Edits to a minibinder against the N-acetyltransferase GCN5 from Actinomycetes

Target sequence: MATYTDFPENLATERLRLRPWLPSDAADYRALWAERDPRARHRIGADGRPTVEDMRVWLAANPLGPDPGLGLRPIERRDTGEFVGYCGLIVGQGSFDEPEIAYELAQRAHGHGYATEAGRVVVEAAARTGRRRLWATVREWNTASFRVLAKLDFYDSGRVTPDPVRGDSIWMTRVLD

Starting binder, 68 residues: MEDMTLEELKAELRYLISNYFHHANDDDSPTVADMTDEEYEEFMDEMYEEISEVKKEIKRREEEEARQ

Backbone model:
């Protein structure tokens, strides 16, 4: 079967550093959940769950994410250390052989091209693992994500996962060289 | 739970939290993929109740040790 090298623990761009999670990222990670669109299933509940401490336990146990050889990486500004979001590779609805790229930015970090900048280095790193294809699943209403993926040379595969309640998921894909 | 050591309880807490986040992070797991929002909320609440029970017992034992 196919054998892959691990997705890097650390990556850098002109403005950004991608690194392992730290327990101290817990508050920033939780804030992303708190900012999510109301249609998102995974949000902070009315009772405040999950807590910052829950996130700290999770991040301490999973600095590189739960999927061996893959993972999401927190993104910070190289010049200030400011947390801006995360980007990386997950199995998701794809596979270990053809994983998904995933990213999410804090609202304050939108509009600076950070998702595209981080995504570019992640795509390049994915190719270096030996992988030949990536996926991304995007809710039909998430126009900003489609714009980022277009800049990363992803295209609409024609595959759709229907969801009449939350919006259909569109499968975007890219071949790697 | 009364049969578990404090260390075993802490390991159980880590397991339960990991399982909770498995189903909370963009999971399309067969378990949750077909649930209504109400069913999902109920499922997640039940998982978190178990987390809460373990947290309470850990706290109780740590306070007991601090008094000794």
């Amino acid at each position: 079967m196919a054998t892959y090298t691990d997705f890097p623990e650390n990556l850098a761009t002109e403005r950004l550093r991608l690194r392992p999670w730290l327990p101290s990222d817990a508050a920033d990670y939780r804030a992303l959940w708190a900012e999510r669109d109301p249609r998102a299933r995974h949000r902070i509940g009315a009772d405040g769950r999950p807590t910052v401490e829950d996130m700290r336990v999770w991040l301490a146990a999973n600095p590189l994410g739960p999927d061996p050889g893959l993972g999401l990486r927190p993104i910070e500004r190289r010049d200030t250390g400011e947390f801006v979001g995360y980007c990386g590779l997950i199995v998701g609805q794809g596979s270990f052989d053809e994983p998904e790229i995933a990213y999410e930015l804090a609202q304050r970090a939108h509009g600076h091209g950070y998702a595209t900048e981080a995504g570019r280095v992640v795509v390049e790193a994915a190719a270096r693992t030996g992988r030949r294809r990536l996926w991304a699943t995007v809710r039909e209403w998430n126009t900003a994500s489609f714009r980022v993926l277009a800049k990363l040379d992803f295209y609409d595969s024609g595959r759709v996962t229907p969801d009449p309640v939350r919006g259909d998921s569109i499968w975007m894909t890219r071949v790697l060289d | 739970m009364e049969d578990m050591t404090l260390e075993e309880l802490k390991a159980e807490l880590r397991y339960l939290i990991s399982n909770y986040f498995h189903h909370a992070n963009d999971d399309d797991s067969p378990t949750v993929a077909d649930m209504t929002d109400e069913e999902y909320e109920e499922f997640m609440d039940e998982m978190y109740e178990e987390i809460s029970e373990v947290k309470k017992e850990i706290k109780r034992r740590e306070e007991e040790e601090a008094r000794q």

The binder meets the target with two helices and the loop between them. Its first helix lies against a largely hydrophobic, helical surface that includes the target's Trp33, Met55, Val57 and Trp58. Its loop and second helix reach a more polar region that includes the target's Arg41, His42, Arg49 and Asp54. All structures and outcomes here are computed predictions, and none has been tested by experiment. Each mutant is made from and compared with the baseline, the best design up to that point.

(1) The predicted outcome of leucine in place of the binder's Phe21, leucine in place of Val32 and asparagine in place of Tyr40 is a loss of binding. In the baseline, Phe21 sits among the target's Trp33, Pro50, Asp54, Met55 and Trp58. The binder's Val32 makes a backbone hydrogen bond to the target's Arg41, and its Tyr40 rests against the target's Arg41 and His42, hydrogen bonding to the latter. The mutant cannot be placed reliably. Removing two aromatic rings is a plausible cause, but the edits cannot be separated.

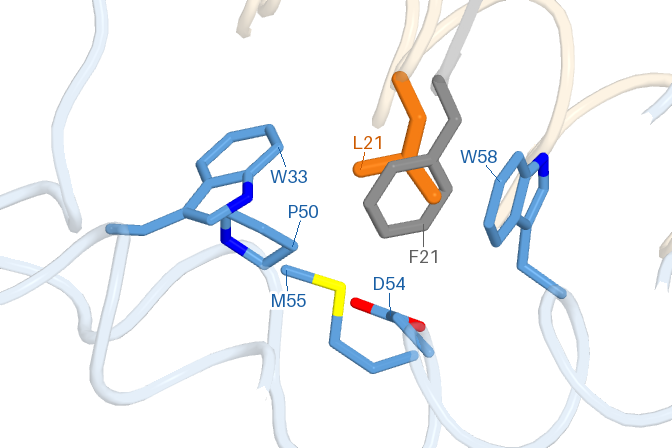
Leucine in place of Phe21 near the target's Trp33, Met55 and Trp58, with the old side chain gray, the new one orange and target residues blue. Here and below, any dashes link polar atoms that lie close in one sampled model; the description keeps to bonds found in a majority of the models.

(2) With lysine in place of Asn25 in its first helix, the binder likely binds as before. The asparagine hydrogen bonds to the target's Tyr29, whereas the lysine only grazes the target's His42, against which the binder's Ala24 now packs. The hydrogen bond appears dispensable in this pose, or else the new packing offsets it.

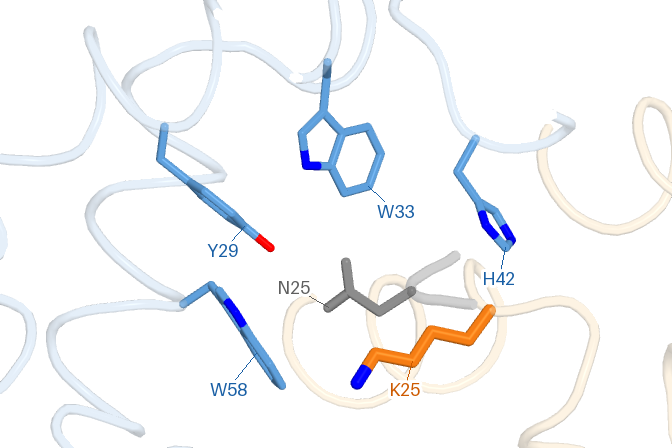
Lysine in place of Asn25, with the target's Tyr29, Trp33, His42 and Trp58.

(3) The modelled effect of arginine in place of the binder's Tyr48 is strongly detrimental to binding. From the second helix, the tyrosine lies against the target's Arg49 and Asp54 and hydrogen bonds to the aspartate. No dependable binding mode emerges for the mutant. Although arginine could in principle pair with Asp54, it lacks the aromatic ring and brings a positive charge near Arg49, and either may count against it.

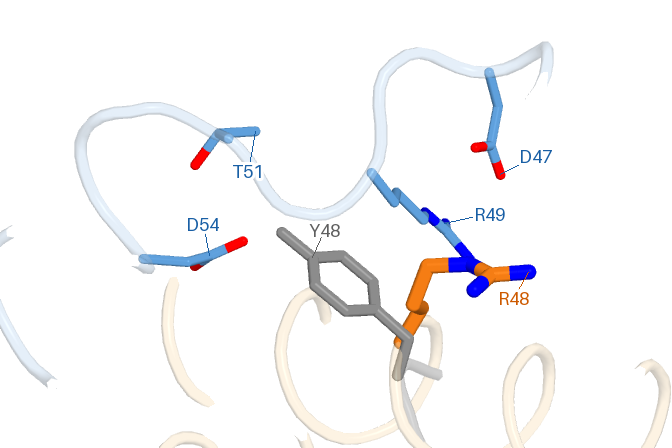
Arginine in place of Tyr48, laid onto the baseline pose, with the target's Asp47, Arg49, Thr51 and Asp54.

(4) Tyrosine in place of the binder's Ala33 is likely neutral for binding. This loop alanine has no consistent contact with the target, and the tyrosine merely brushes the target's Thr161, Pro162 and Arg166. The ring seems to find room at the rim without burying enough surface to matter.

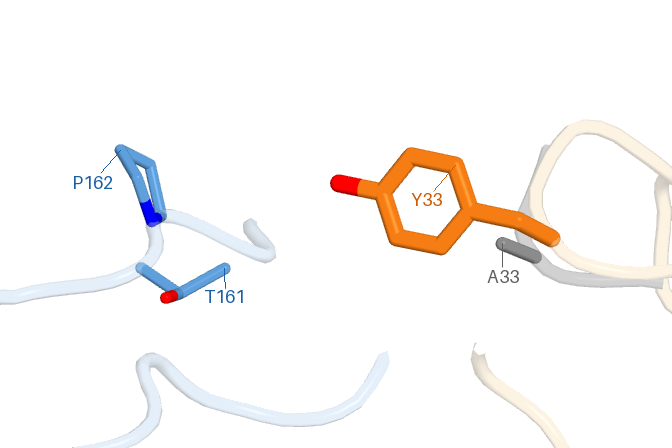
Tyrosine in place of Ala33, with the target's Thr161 and Pro162.

(5) The predicted outcome of tyrosine in place of the binder's Phe21 is a large loss of binding. The only addition is a hydroxyl, yet the packing against the target's Trp33, Met55 and Trp58 gives way to an uncertain pose. The pocket probably has either no room for the hydroxyl or no partner to repay the cost of stripping away its water.

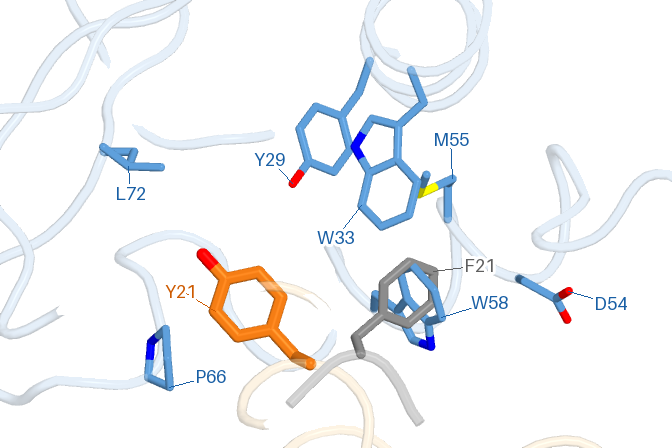
Tyrosine in place of Phe21, with target residues including Tyr29, Trp33, Met55, Trp58 and Leu72.

(6) With serine in place of its Asp28, the binder is expected to bind much as before. The loop aspartate both touches and hydrogen bonds to the target's Gln93, and serine keeps only the touch. The bond seems worth little here, as is common where water competes for the same groups.

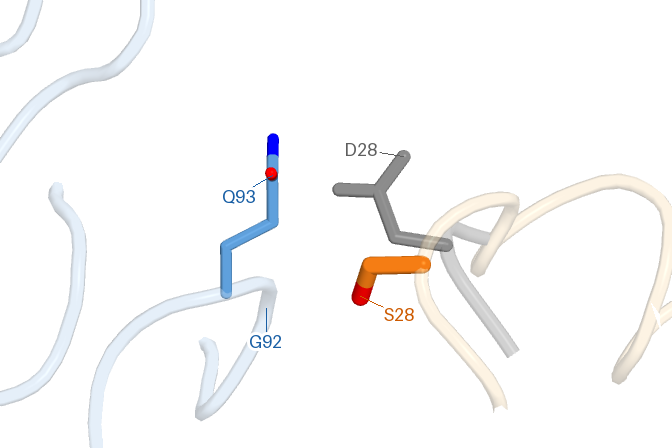
Serine in place of Asp28, with the target's Gly92 and Gln93.

(7) The computed effect of tryptophan in place of the binder's Asp45 is very unfavorable for binding. The aspartate, in the second helix, lies close to the like charge of the target's Asp47. Tryptophan removes that charge, but the mutant finds no convincing position. The old contact does not explain this result, though a bulky indole may simply be ill suited to such charged surroundings.

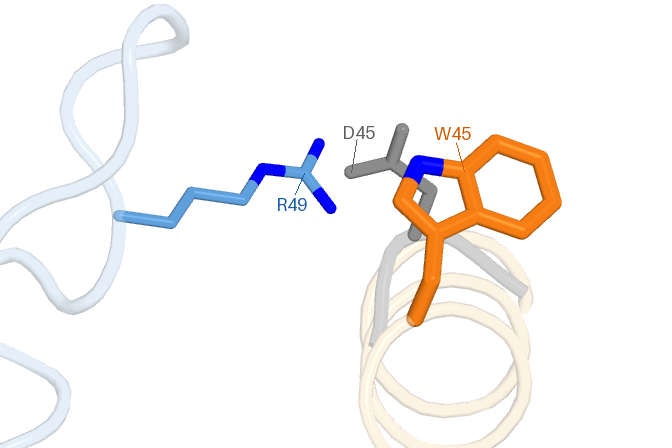
Tryptophan in place of Asp45, with the target's Arg49.

(8) Lysine in place of the binder's Arg14, leucine in place of Phe21 and tyrosine in place of Asp37 are together likely detrimental to binding. Arg14 only skims the target's Val57, but Phe21 fills the hydrophobic pocket and Asp37 forms salt bridges with the target's Arg41 and Arg166. The mutant's placement is uncertain. Leucine at position 21, shared with mutant 1, is a suspect, but tyrosine's inability to form the salt bridges could matter as much.

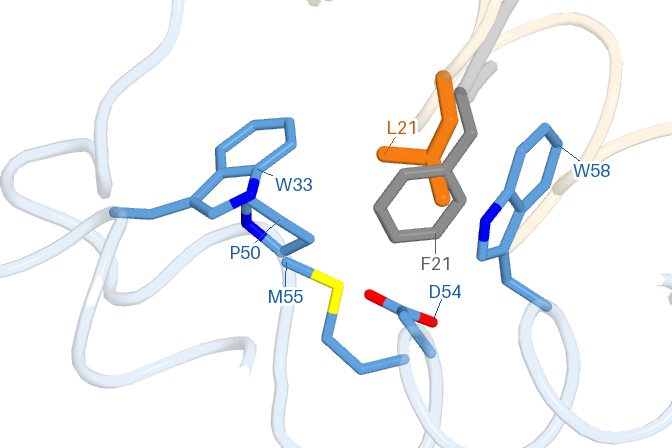
Leucine in place of Phe21, with the target's Trp33, Pro50, Asp54, Met55 and Trp58.

(9) The predicted outcome of tryptophan in place of the binder's Arg14 is weaker binding, and the mutant has no well-defined pose. Giving up the arginine's faint contact with the target's Val57 hardly accounts for this. A large, rigid ring may be hard to accommodate at this point on the first helix.

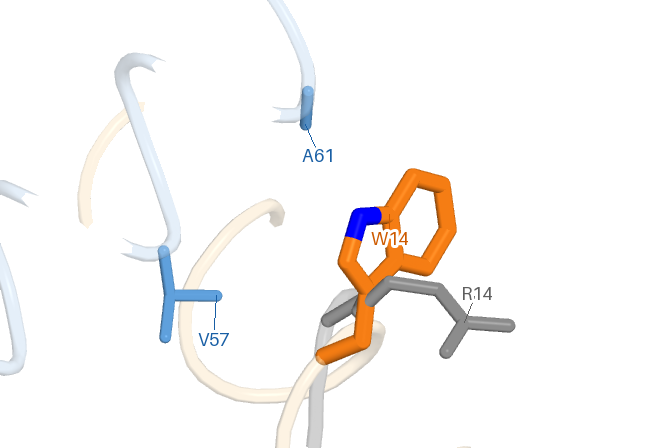
Tryptophan in place of Arg14, with the target's Val57 and Ala61.

(10) With alanine in place of its Tyr48, the binder likely binds far more loosely. A methyl group can supply neither the packing against the target's Arg49 nor the hydrogen bond to its Asp54, and no reliable pose remains. Since alanine adds no charge or bulk, this result and mutant 3 together suggest that losing the tyrosine is itself costly.

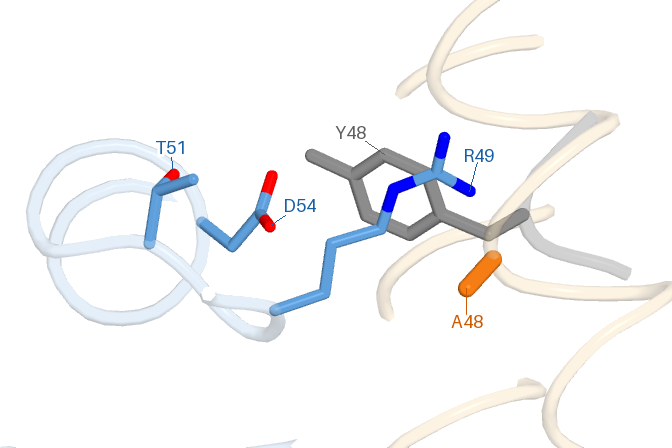
Alanine in place of Tyr48, with the target's Arg49, Thr51 and Asp54.

(11) The modelled effect of tyrosine in place of the binder's Phe21, methionine in place of Ala24 and phenylalanine in place of Tyr40 is a severe weakening of binding. In the baseline, Ala24 sits against the target's Trp33 and makes a backbone hydrogen bond to its His42, which also bonds to the binder's Tyr40. Methionine could crowd that spot, and phenylalanine has no hydroxyl to offer. The pose is again uncertain, but tyrosine at position 21 does comparable harm alone in mutant 5, so little can be concluded about the other edits.

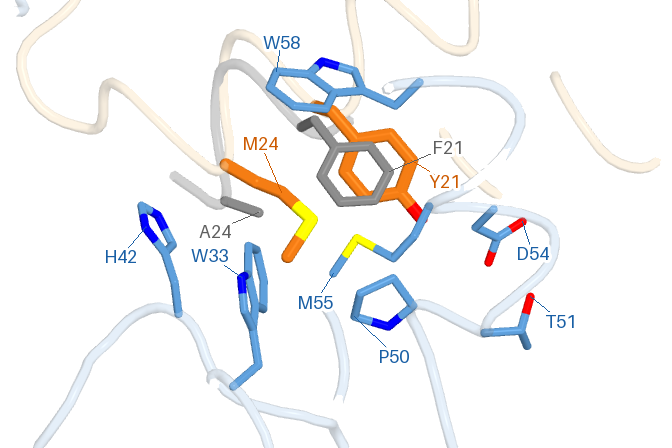
Tyrosine in place of Phe21 and methionine in place of Ala24, with target residues including Trp33, His42, Met55 and Trp58.

(12) Threonine in place of the binder's Arg14, alanine in place of Ser18 and glutamate in place of Asp27 are together likely beneficial for binding. Thr14 lightly touches the target's Val57 and Ala61, and Ala18 lies against the target's Trp58 as the serine does. In the loop, Asp27 only grazes the target's His42, whereas glutamate, one methylene longer, forms a salt bridge with the target's Arg139. That bridge is the most evident explanation, although alanine also favors helix formation and no edit is tested alone. All three are carried into the new baseline.

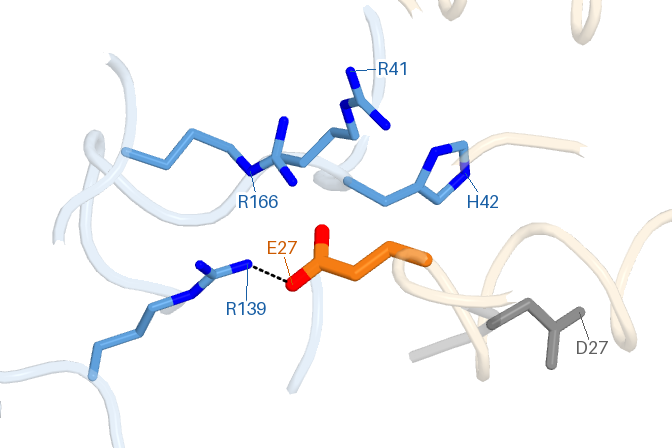
Glutamate in place of Asp27, with the target's Arg41, His42, Arg139 and Arg166.

(13) The predicted outcome of tryptophan in place of the binder's Lys55 is a large gain in binding. This second-helix position trades a salt bridge with the target's Asp54 for packing on its Val57, and the pose shifts. The binder's Ile17 leaves Val57, its Ala18 moves from the target's Trp58 to Pro66, and its Tyr20 moves from the target's Pro50 to Trp33 and His42. Covering the nonpolar valine with an indole may be worth more than the ion pair, though the reseated first helix could contribute as well. This mutant becomes the baseline.

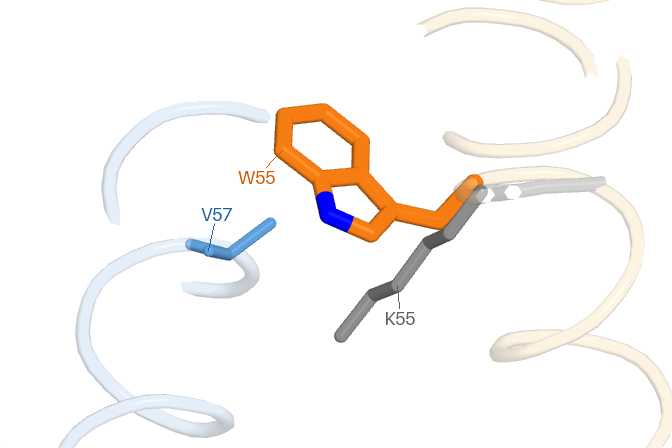
Tryptophan in place of Lys55, with the previous binder laid onto the new pose and the target's Val57 drawn.

(14) With isoleucine in place of its Tyr48, the binder is expected to bind more loosely. Isoleucine preserves the tyrosine's packing on the target's Arg49, Pro50 and Trp58, but loses both contact and hydrogen bond with its Asp54. The binder's Tyr20 and Ala24 also come away from the target's His42, and the backbone hydrogen bond of Ala24 switches from the target's Arg36 to Arg43. Hydrophobic bulk thus seems to do only part of the tyrosine's job. The loss is milder than with arginine or alanine, but those start from a different baseline.

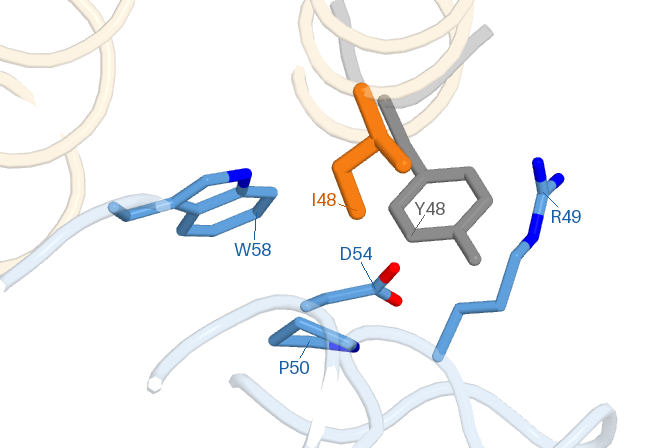
Isoleucine in place of Tyr48, with the target's Arg49, Pro50, Asp54 and Trp58.

(15) The computed effect of serine in place of the binder's Asp26 is neutral for binding. The loop aspartate lies near the like charge of the target's Glu100, while serine is uncharged and makes only glancing contact with the target's Gly92 and Gln93. The repulsion is perhaps too weak or too well screened by water for its removal to help.

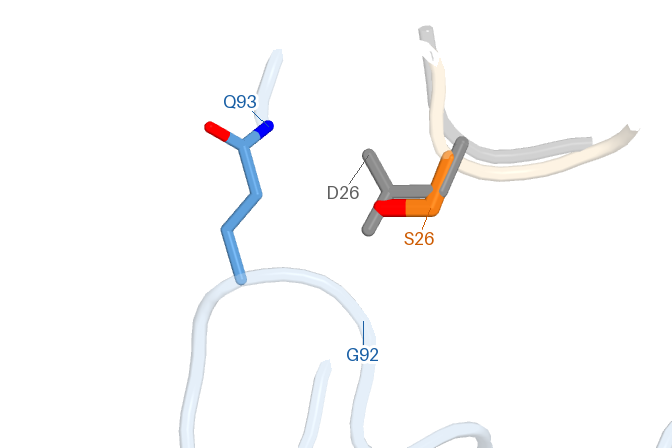
Serine in place of Asp26, with the target's Gly92 and Gln93.

(16) Arginine in place of the binder's His22 is likely beneficial for binding. The histidine, in the first helix, rests on the target's Gly92. Arginine instead lies along the target's Pro66, hydrogen bonds to that residue's backbone and forms a salt bridge with the target's Asp67. The binder's Asp26 also gains a hydrogen bond to the backbone of the target's Gln93. A long side chain with a positive, hydrogen-donating tip appears well matched to this acidic target loop, and the edit joins the baseline.

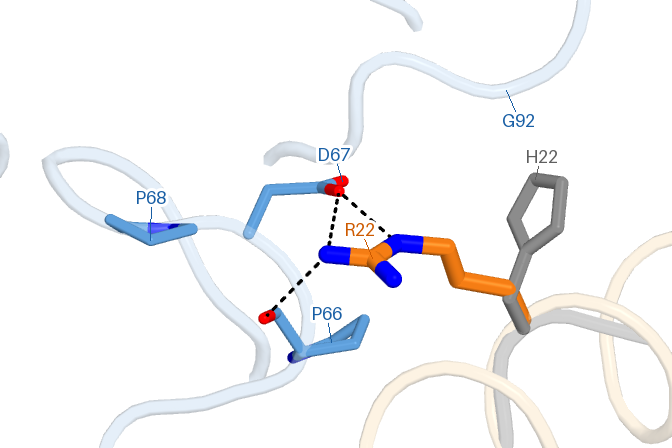
Arginine in place of His22, with the target's Pro66, Asp67, Pro68 and Gly92.

(17) The predicted outcome of valine in place of the binder's Asp26 is no real change in binding. Valine packs on the target's Gly92 and Gln93 and removes the charge near its Glu100, but gives up the aspartate's hydrogen bonds to Gln93. The binder's Arg22 also loses its bond to the backbone of the target's Pro66. These changes may cancel, or, as the serine result also suggests, the position may matter little.

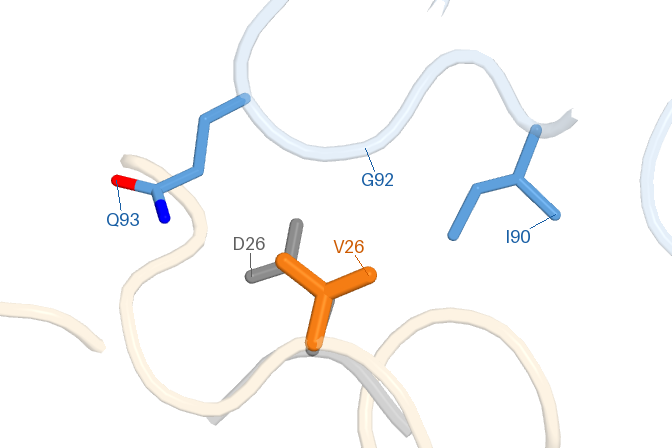
Valine in place of Asp26, with the target's Ile90, Gly92 and Gln93.

The best design overall is mutant 16, which differs from the start at Thr14, Ala18, Arg22, Glu27 and Trp55. Its interface is modelled with confidence, and it is predicted to bind far better than the starting binder.

Final sequence: MEDMTLEELKAELTYLIANYFRHANDEDSPTVADMTDEEYEEFMDEMYEEISEVWKEIKRREEEEARQ

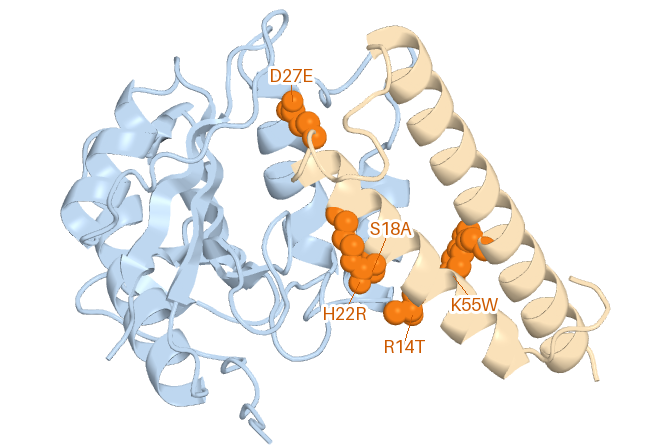
The final complex, with the target pale blue, the binder pale orange and the side chains that differ from the start as orange spheres.

The predictions favor a binder with aromatic side chains around the target's helical surface. Phenylalanine at binder position 21 packs among the target's Tyr29, Trp33, Met55 and Trp58. Tyrosine at 48 packs on the target's Arg49, Pro50 and Trp58 while hydrogen bonding to its Asp54. Tryptophan at 55, against the target's Val57, gives the largest predicted gain.

Around this core, the predictions favor charges that complement the target's loops and strands. Arginine at binder position 22 pairs with the target's Asp67, and glutamate at 27 pairs with its Arg139, although the glutamate is assessed only together with Thr14 and Ala18. The binder's Asp37 and Tyr40 keep their contacts with the target's Arg41, but neither is tested alone. Binder positions 25, 26, 28 and 33 tolerate the edits tried, with only 26 examined after the pose shifts.

The edits that the predictions disfavor are tyrosine at binder position 21, any of the tested replacements for Tyr48, and tryptophan at 14 or 45. Leucine at 21 is also suspect, though it appears only alongside other edits.